The target was oxidized purine nucleoside triphosphate hydrolase from the Terrabacteria group.

Target sequence: MKIMDVTNVLFIKNNKVLLGYKKRGFGKRKYNGFGGKLKIGETIEMAAVREAREEAGLIMKKYYKAGEIDFAESYPLRMHLYVCTEWDGEIIESDEMMPTWFKFDEVPLDEMWDDDRYWFHLAVGGQKFRASFVFENDDDISGTSTNNVVSYSIKLVDTLD

Starting minibinder sequence: MVDEKLVKAFHRALKEEGGIDVSEEKVRAAVEKYQKLLEEGEYSDDLDAMEEAFENIVKGSYARQMSILIILAQAEEEAQ

Here is the predicted structure of the unmutated complex.
Amino acid sequence: MKIMDVTNVLFIKNNKVLLGYKKRGFGKRKYNGFGGKLKIGETIEMAAVREAREEAGLIMKKYYKAGEIDFAESYPLRMHLYVCTEWDGEIIESDEMMPTWFKFDEVPLDEMWDDDRYWFHLAVGGQKFRASFVFENDDDISGTSTNNVVSYSIKLVDTLD
Amino acid sequence: MVDEKLVKAFHRALKEEGGIDVSEEKVRAAVEKYQKLLEEGEYSDDLDAMEEAFENIVKGSYARQMSILIILAQAEEEAQ
Repeated sequence: MKIMDVTNVLFIKNNKVLLGYKKRGFGKRKYNGFGGKLKIGETIEMAAVREAREEAGLIMKKYYKAGEIDFAESYPLRMHLYVCTEWDGEIIESDEMMPTWFKFDEVPLDEMWDDDRYWFHLAVGGQKFRASFVFENDDDISGTSTNNVVSYSIKLVDTLD
Repeated sequence: MVDEKLVKAFHRALKEEGGIDVSEEKVRAAVEKYQKLLEEGEYSDDLDAMEEAFENIVKGSYARQMSILIILAQAEEEAQ
């Protein structure tokens, strides 16, 4: 099965990070960075830039790849995490996302995907990493699904391509 | 109109890879909704439009929903 690449962008300014509350779609009612699936013919960087503009109204100016996160033991998915520190444009709320600023120590980890609690501090701290996560696969008996991490590895790196 | 090549690809993928046995007619309705969501610019990410369009077909835990959406996304890529 082919690995699907997705992007995720964190906007950081004044010791705060911008996250979006997802109003609808997959992962609704969770906070997340801005990103999504690559389109045909896009590079990973092109997709990150496009999604930032479409979801947040922001044109990325100064950014770097902060993480590469492999979920392949649970899903054939790889996430490319970017940190953006300079941009043009004005933040817009849409029917899809409500952008919200958080201080780093006030980030709502319990309202985010469970892997975020293991890597988020690295990203906002200016570090670069490669990681892999395995999620619990359980039935949704209660009608509320918890998708908890059952194992992981994280390795700090000097560069990411 | 509705992309019949995509309907066939999704129907096959749901049954063969997803283990979801639904009628082609139900898949066609979901594909029609999916295409409209994309055309109207409702979502920046195809996976989100796909989740909404297939919410009555793709059910279960977040893990199962993610797995099925990935299967559909890969089927769409292969059909192009």

The structures and every shift in binding described here were computed, and none was checked by experiment.

The first round changed the binder's loop residue S61 to leucine, and S61L ranked worse than the start. The serine had lain at the fringe of target D138, D140 and S145, and with leucine the binder could not be placed reliably. A greasy side chain probably suited that acidic, polar patch poorly. The start remained the working design.

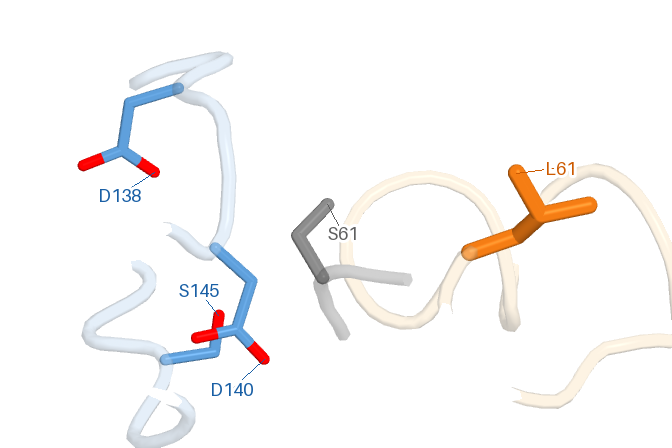
S61L overlaid on the earlier pose near target D138, D140 and S145, with the old side chain gray, the new one orange and target residues blue. Throughout, dashed lines are the polar contacts of just the one model drawn; a bond that most other predictions lack is treated as absent in the text.

Q74D, in helix 4 of the binder, was predicted to be neutral. The glutamine's hydrogen bond to the backbone of target K2 gave way to a salt bridge with the same lysine. One polar interaction apparently paid for the other, and the change was not kept.

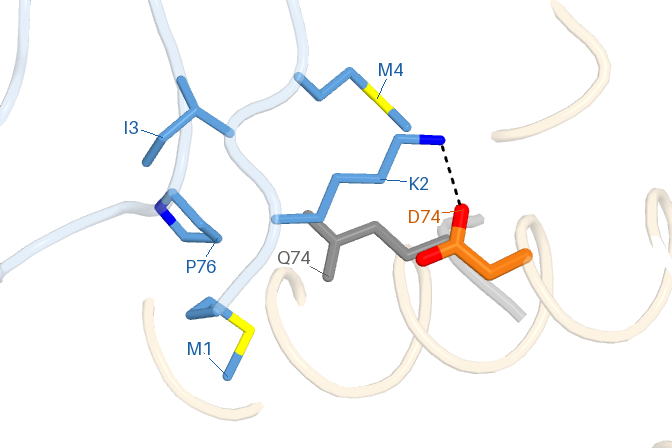
Q74D beside target M1, K2, I3, M4 and P76.

Round three paired S67L with Q74K, both in helix 4, and the predicted effect was strongly negative. Binder S67 had only grazed target S74 and Y75, while Q74 had bonded to the target backbone at K2. The variant had no trustworthy pose and was dropped. Leucine may have been too large for the gap, or the new lysine may have been repelled by K2.

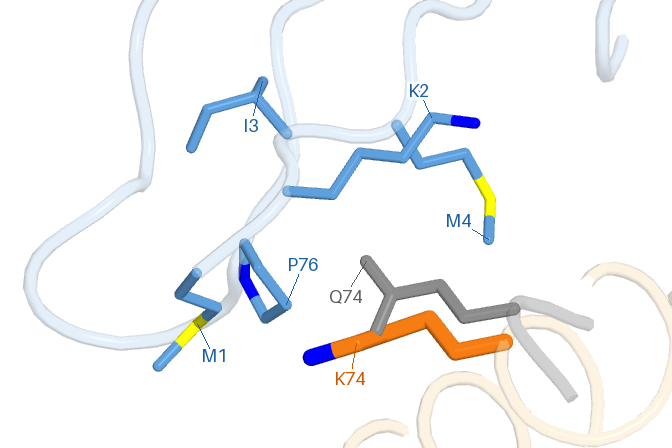
Q74K with target residues M1 through M4 and P76.

With Y43R and L69F, predicted affinity decreased sharply. The binder's loop tyrosine had rested against target R24 and E96, and L69 in helix 4 against target F26. No convincing complex emerged after the changes, so neither was retained. Arginine beside R24 could have brought repulsion and phenylalanine could have crowded F26, but their effects could not be separated.

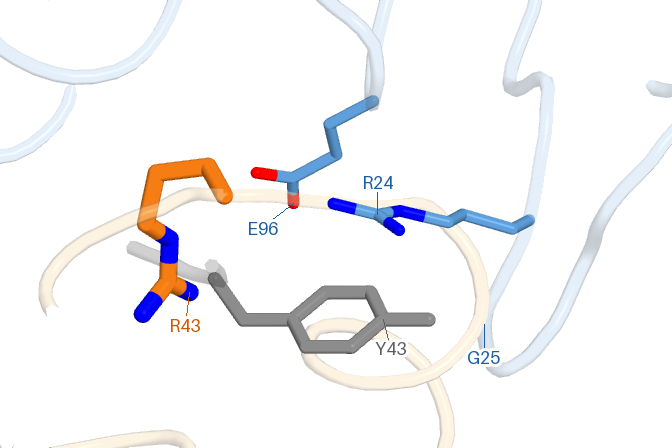
Y43R superimposed on the earlier pose, near target R24, G25 and E96.

Next came E51Y in helix 3 and M66L in helix 4, which together ranked far better. Binder Y51 lay against target G25 and F26, as the glutamate had. L66 kept the methionine's contacts with target F26 and Y75 and also reached L77. An aromatic ring plausibly covered the glycine and phenylalanine better than a carboxylate, and leucine offered a less flexible hydrophobic surface, though neither change was tested alone. Both entered the working design.

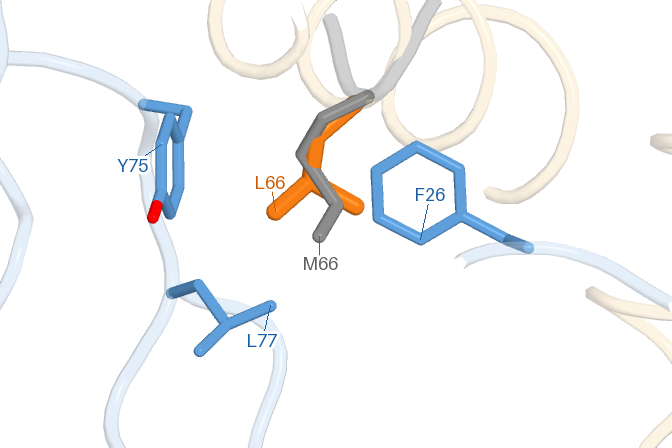
M66L among target F26, Y75 and L77.

L47S, in helix 3, was predicted to be deleterious. The leucine had leaned on target M4 and K37, whereas serine made no lasting contact. New hydrogen bonds from binder Y62 and Q65 to target T146 and S145 apparently did not make up for the lost nonpolar surface, and L47 stayed.

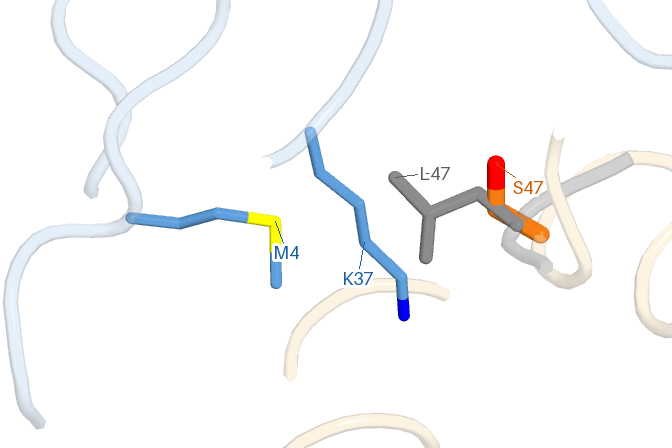
L47S next to target M4 and K37.

Round seven, D48E with Y62F, was far inferior by the score. In helix 3, D48 had formed a salt bridge with target K22, sat against G25 and hydrogen-bonded to the backbone of F26. In helix 4, Y62 had nestled among target F26, K30 and W113. The variant could not be positioned with any certainty and was discarded. An extra methylene may have pushed the carboxylate out of register, or the tyrosine hydroxyl may have mattered.

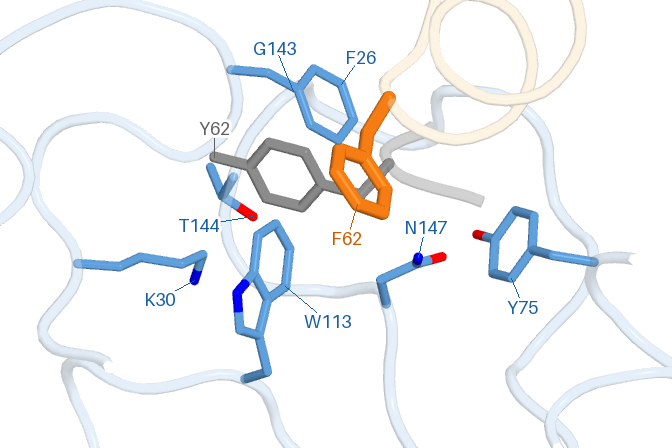
Y62F amid target residues including F26, K30, Y75 and W113.

Q74R left predicted affinity about the same. Arginine gave up the hydrogen bond to the backbone of target K2 and only brushed M1 and K2. Elsewhere, binder E55 gained a salt bridge to target K28 and binder S61 a hydrogen bond to target D138, perhaps in compensation. The change was not kept, but it suggested that positive charge at 74 did not by itself explain round three.

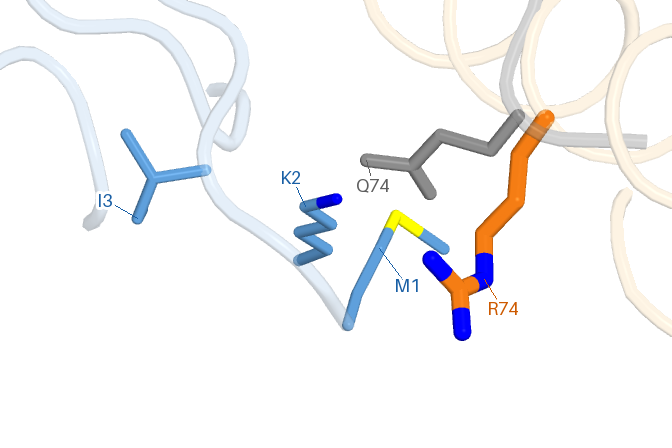
Q74R near target M1, K2 and I3.

Y51W ranked level with the working design. Tryptophan covered target G25 and F26 as tyrosine had and extended to K28, while binder E52 lost its hydrogen bond to the G25 backbone. This surface seemed to accept either ring without rewarding the larger one, and tyrosine stayed.

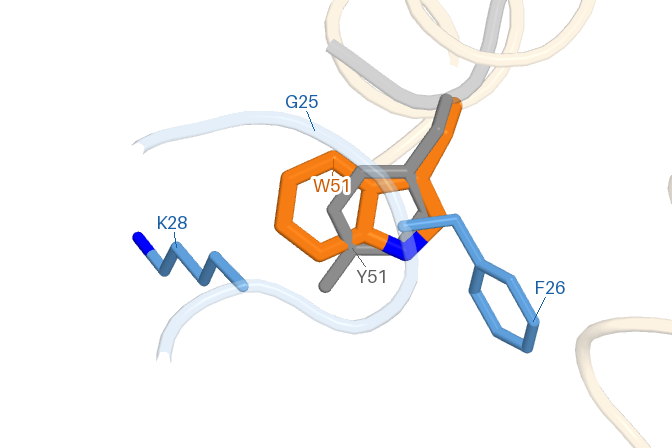
Y51W against target G25, F26 and K28.

Round ten combined E42D with L69I, and the predicted effect was neutral. Binder loop residue 42 bonded to target R24 through its own backbone, an interaction that survived the shorter side chain. Isoleucine at 69 lost steady contact with target F26, while binder G60 and S61 gained hydrogen bonds to target S145 and D138. Gains and losses may have cancelled, and neither change went forward.

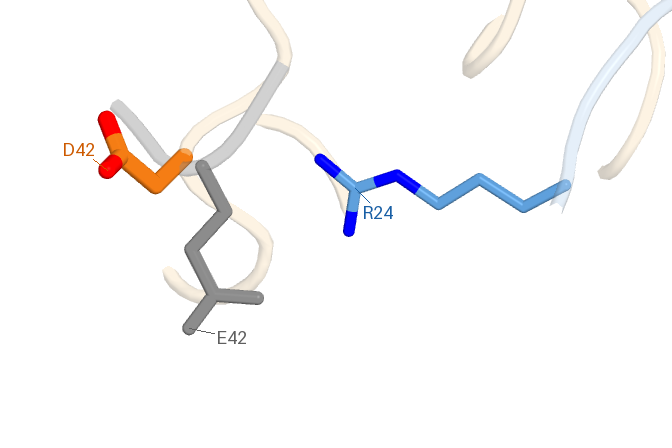
E42D beside target R24.

E52D, in helix 3, was predicted to be beneficial and joined the working design. Aspartate kept the hydrogen bond to the backbone of target G25 but no longer pressed against that residue, and binder E55 gained a salt bridge with target K28. The shorter side chain may have held the bond at less cost in flexibility. The contacts did not settle the cause, since the same bridge had appeared with Q74R to no benefit.

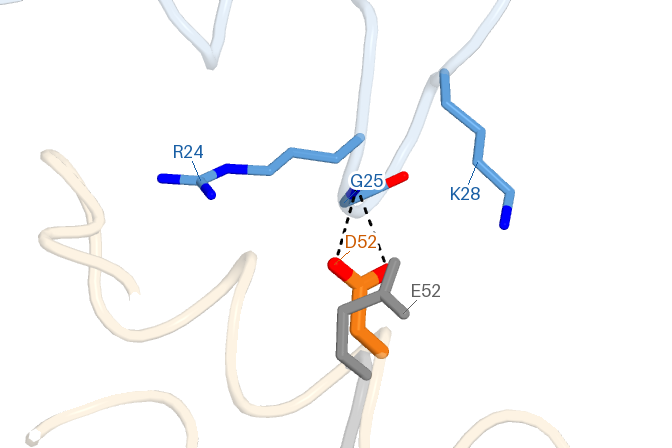
E52D with target R24, G25 and K28.

Round twelve introduced E42Y, D46E, S67A and Q74Y, and predicted affinity increased. Y42 kept the backbone bond to target R24 and added side-chain hydrogen bonding and packing against it. E46, in helix 3, just reached target K37, where the aspartate had made no stable contact. A67 settled against target Y75, which serine had only skimmed. Y74 lay across target K2 and M4 and bonded to the backbone of I3 and M4, replacing the glutamine's bond to K2. The tyrosines plausibly helped by combining a broad ring with a polar tip, but the gain belonged to the set, and all four were carried forward.

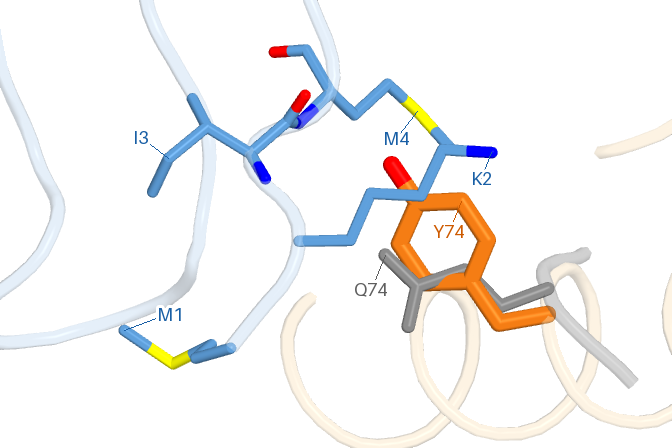
Q74Y alongside target M1, K2, I3 and M4.

The combination of Y42E, Y51D, L66M and Y74K ranked far worse. It removed the rings that had covered target R24, G25 and F26, and K2 and M4, and replaced the leucine touching F26 and Y75. No dependable binding mode remained, and the set was rejected. Exchanging so much aromatic surface for charge was a likely cause.

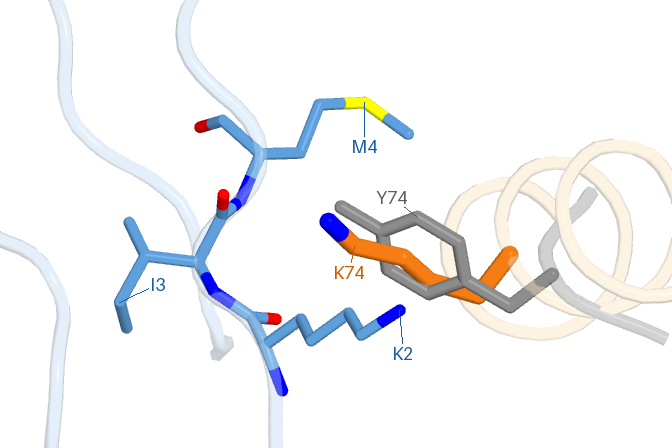
Y74K near target K2, I3 and M4.

Y43N, Y62N, Q65S and Y74A were together predicted to be strongly deleterious. N43 scarcely reached target R24, on which the tyrosine had rested. N62 still met target F26 and W113 but lost K30 and the stretch from S145 to N147. In helix 4, S65 touched target F26 in place of the glutamine's hydrogen bond to S145, and A74 lost hold of the target's N-terminal residues. The binder also shifted, probably because several large side chains had shrunk at once. The working design stood.

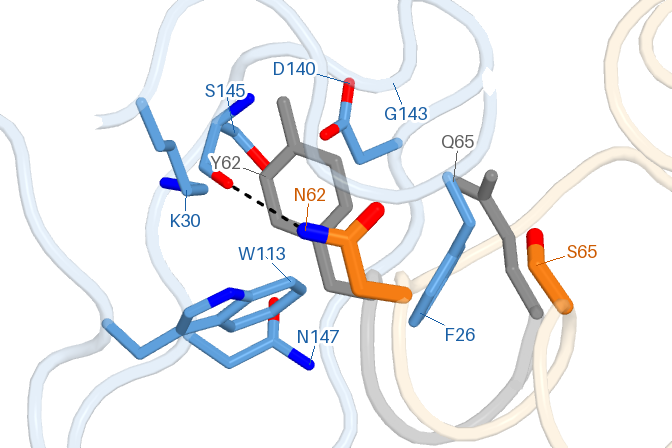
Y62N and Q65S among target residues including F26, K30, W113, S145 and N147.

Round fifteen tried Y43L, Y51N, A67S and L69I, and the variant was much inferior by the score. L43 still touched target R24 and added E96, N51 still met G25 and F26, and I69 still met F26. S67, however, lost the alanine's contact with target Y75, and the backbone bonds from binder Y42, G60 and S61 to target R24, S145 and D138 disappeared. Those losses, along with poorer coverage once the rings were gone, could account for the drop. None of the changes was kept.

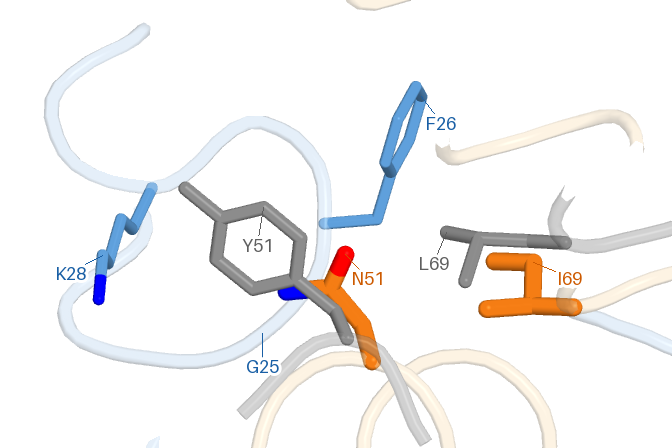
Y51N and L69I with target G25, F26 and K28.

For Y51R with A67I, the predicted effect was large and negative. Y51 had covered target G25 and F26, and A67 had fitted against target Y75, but the variant gave no credible pose and was set aside. Arginine may have been a poor substitute for the ring, or isoleucine too bulky at 67, as suspected earlier for leucine.

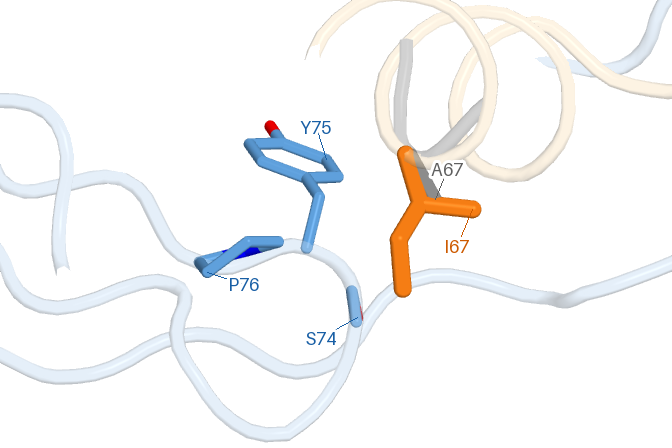
A67I overlaid on the earlier pose, beside target S74, Y75 and P76.

The best design overall came from round twelve and carried E42Y, D46E, E51Y, E52D, M66L, S67A and Q74Y. It ranked far better than the start, and its interface was predicted with confidence.

Final sequence: MVDEKLVKAFHRALKEEGGIDVSEEKVRAAVEKYQKLLEEGYYSDELDAMYDAFENIVKGSYARQLAILIILAYAEEEAQ

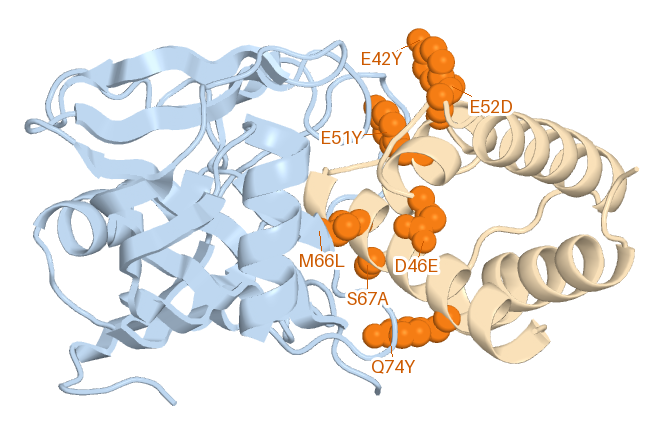
The final complex, with the target pale blue, the binder pale orange and side chains that differ from the start as orange spheres.

The predictions favored a binder that surrounded target F26 and Y75 with aromatic and aliphatic side chains: tyrosine or tryptophan at binder position 51, tyrosine at 62, leucine at 66, a small alanine at 67, and leucine or isoleucine at 69. Binder I70 extended this surface to target M4, P76 and L77, and leucine was preferred to serine at 47. Tyrosines at binder 42 and 74, favored as part of a set, supplied both packing and hydrogen bonds at target R24 and the target's N-terminus. The preferred polar side chains were short, with binder D48 facing target K22, aspartate at 52 near target G25, and binder S61 against the target loop around D138.

The predictions argued against leucine at binder position 61 and serine at 47. Less certainly, because the changes came in groups, they also disfavored bulk at 67, the seemingly mild pairing of D48E with Y62F, and replacing the interface tyrosines with small or charged residues.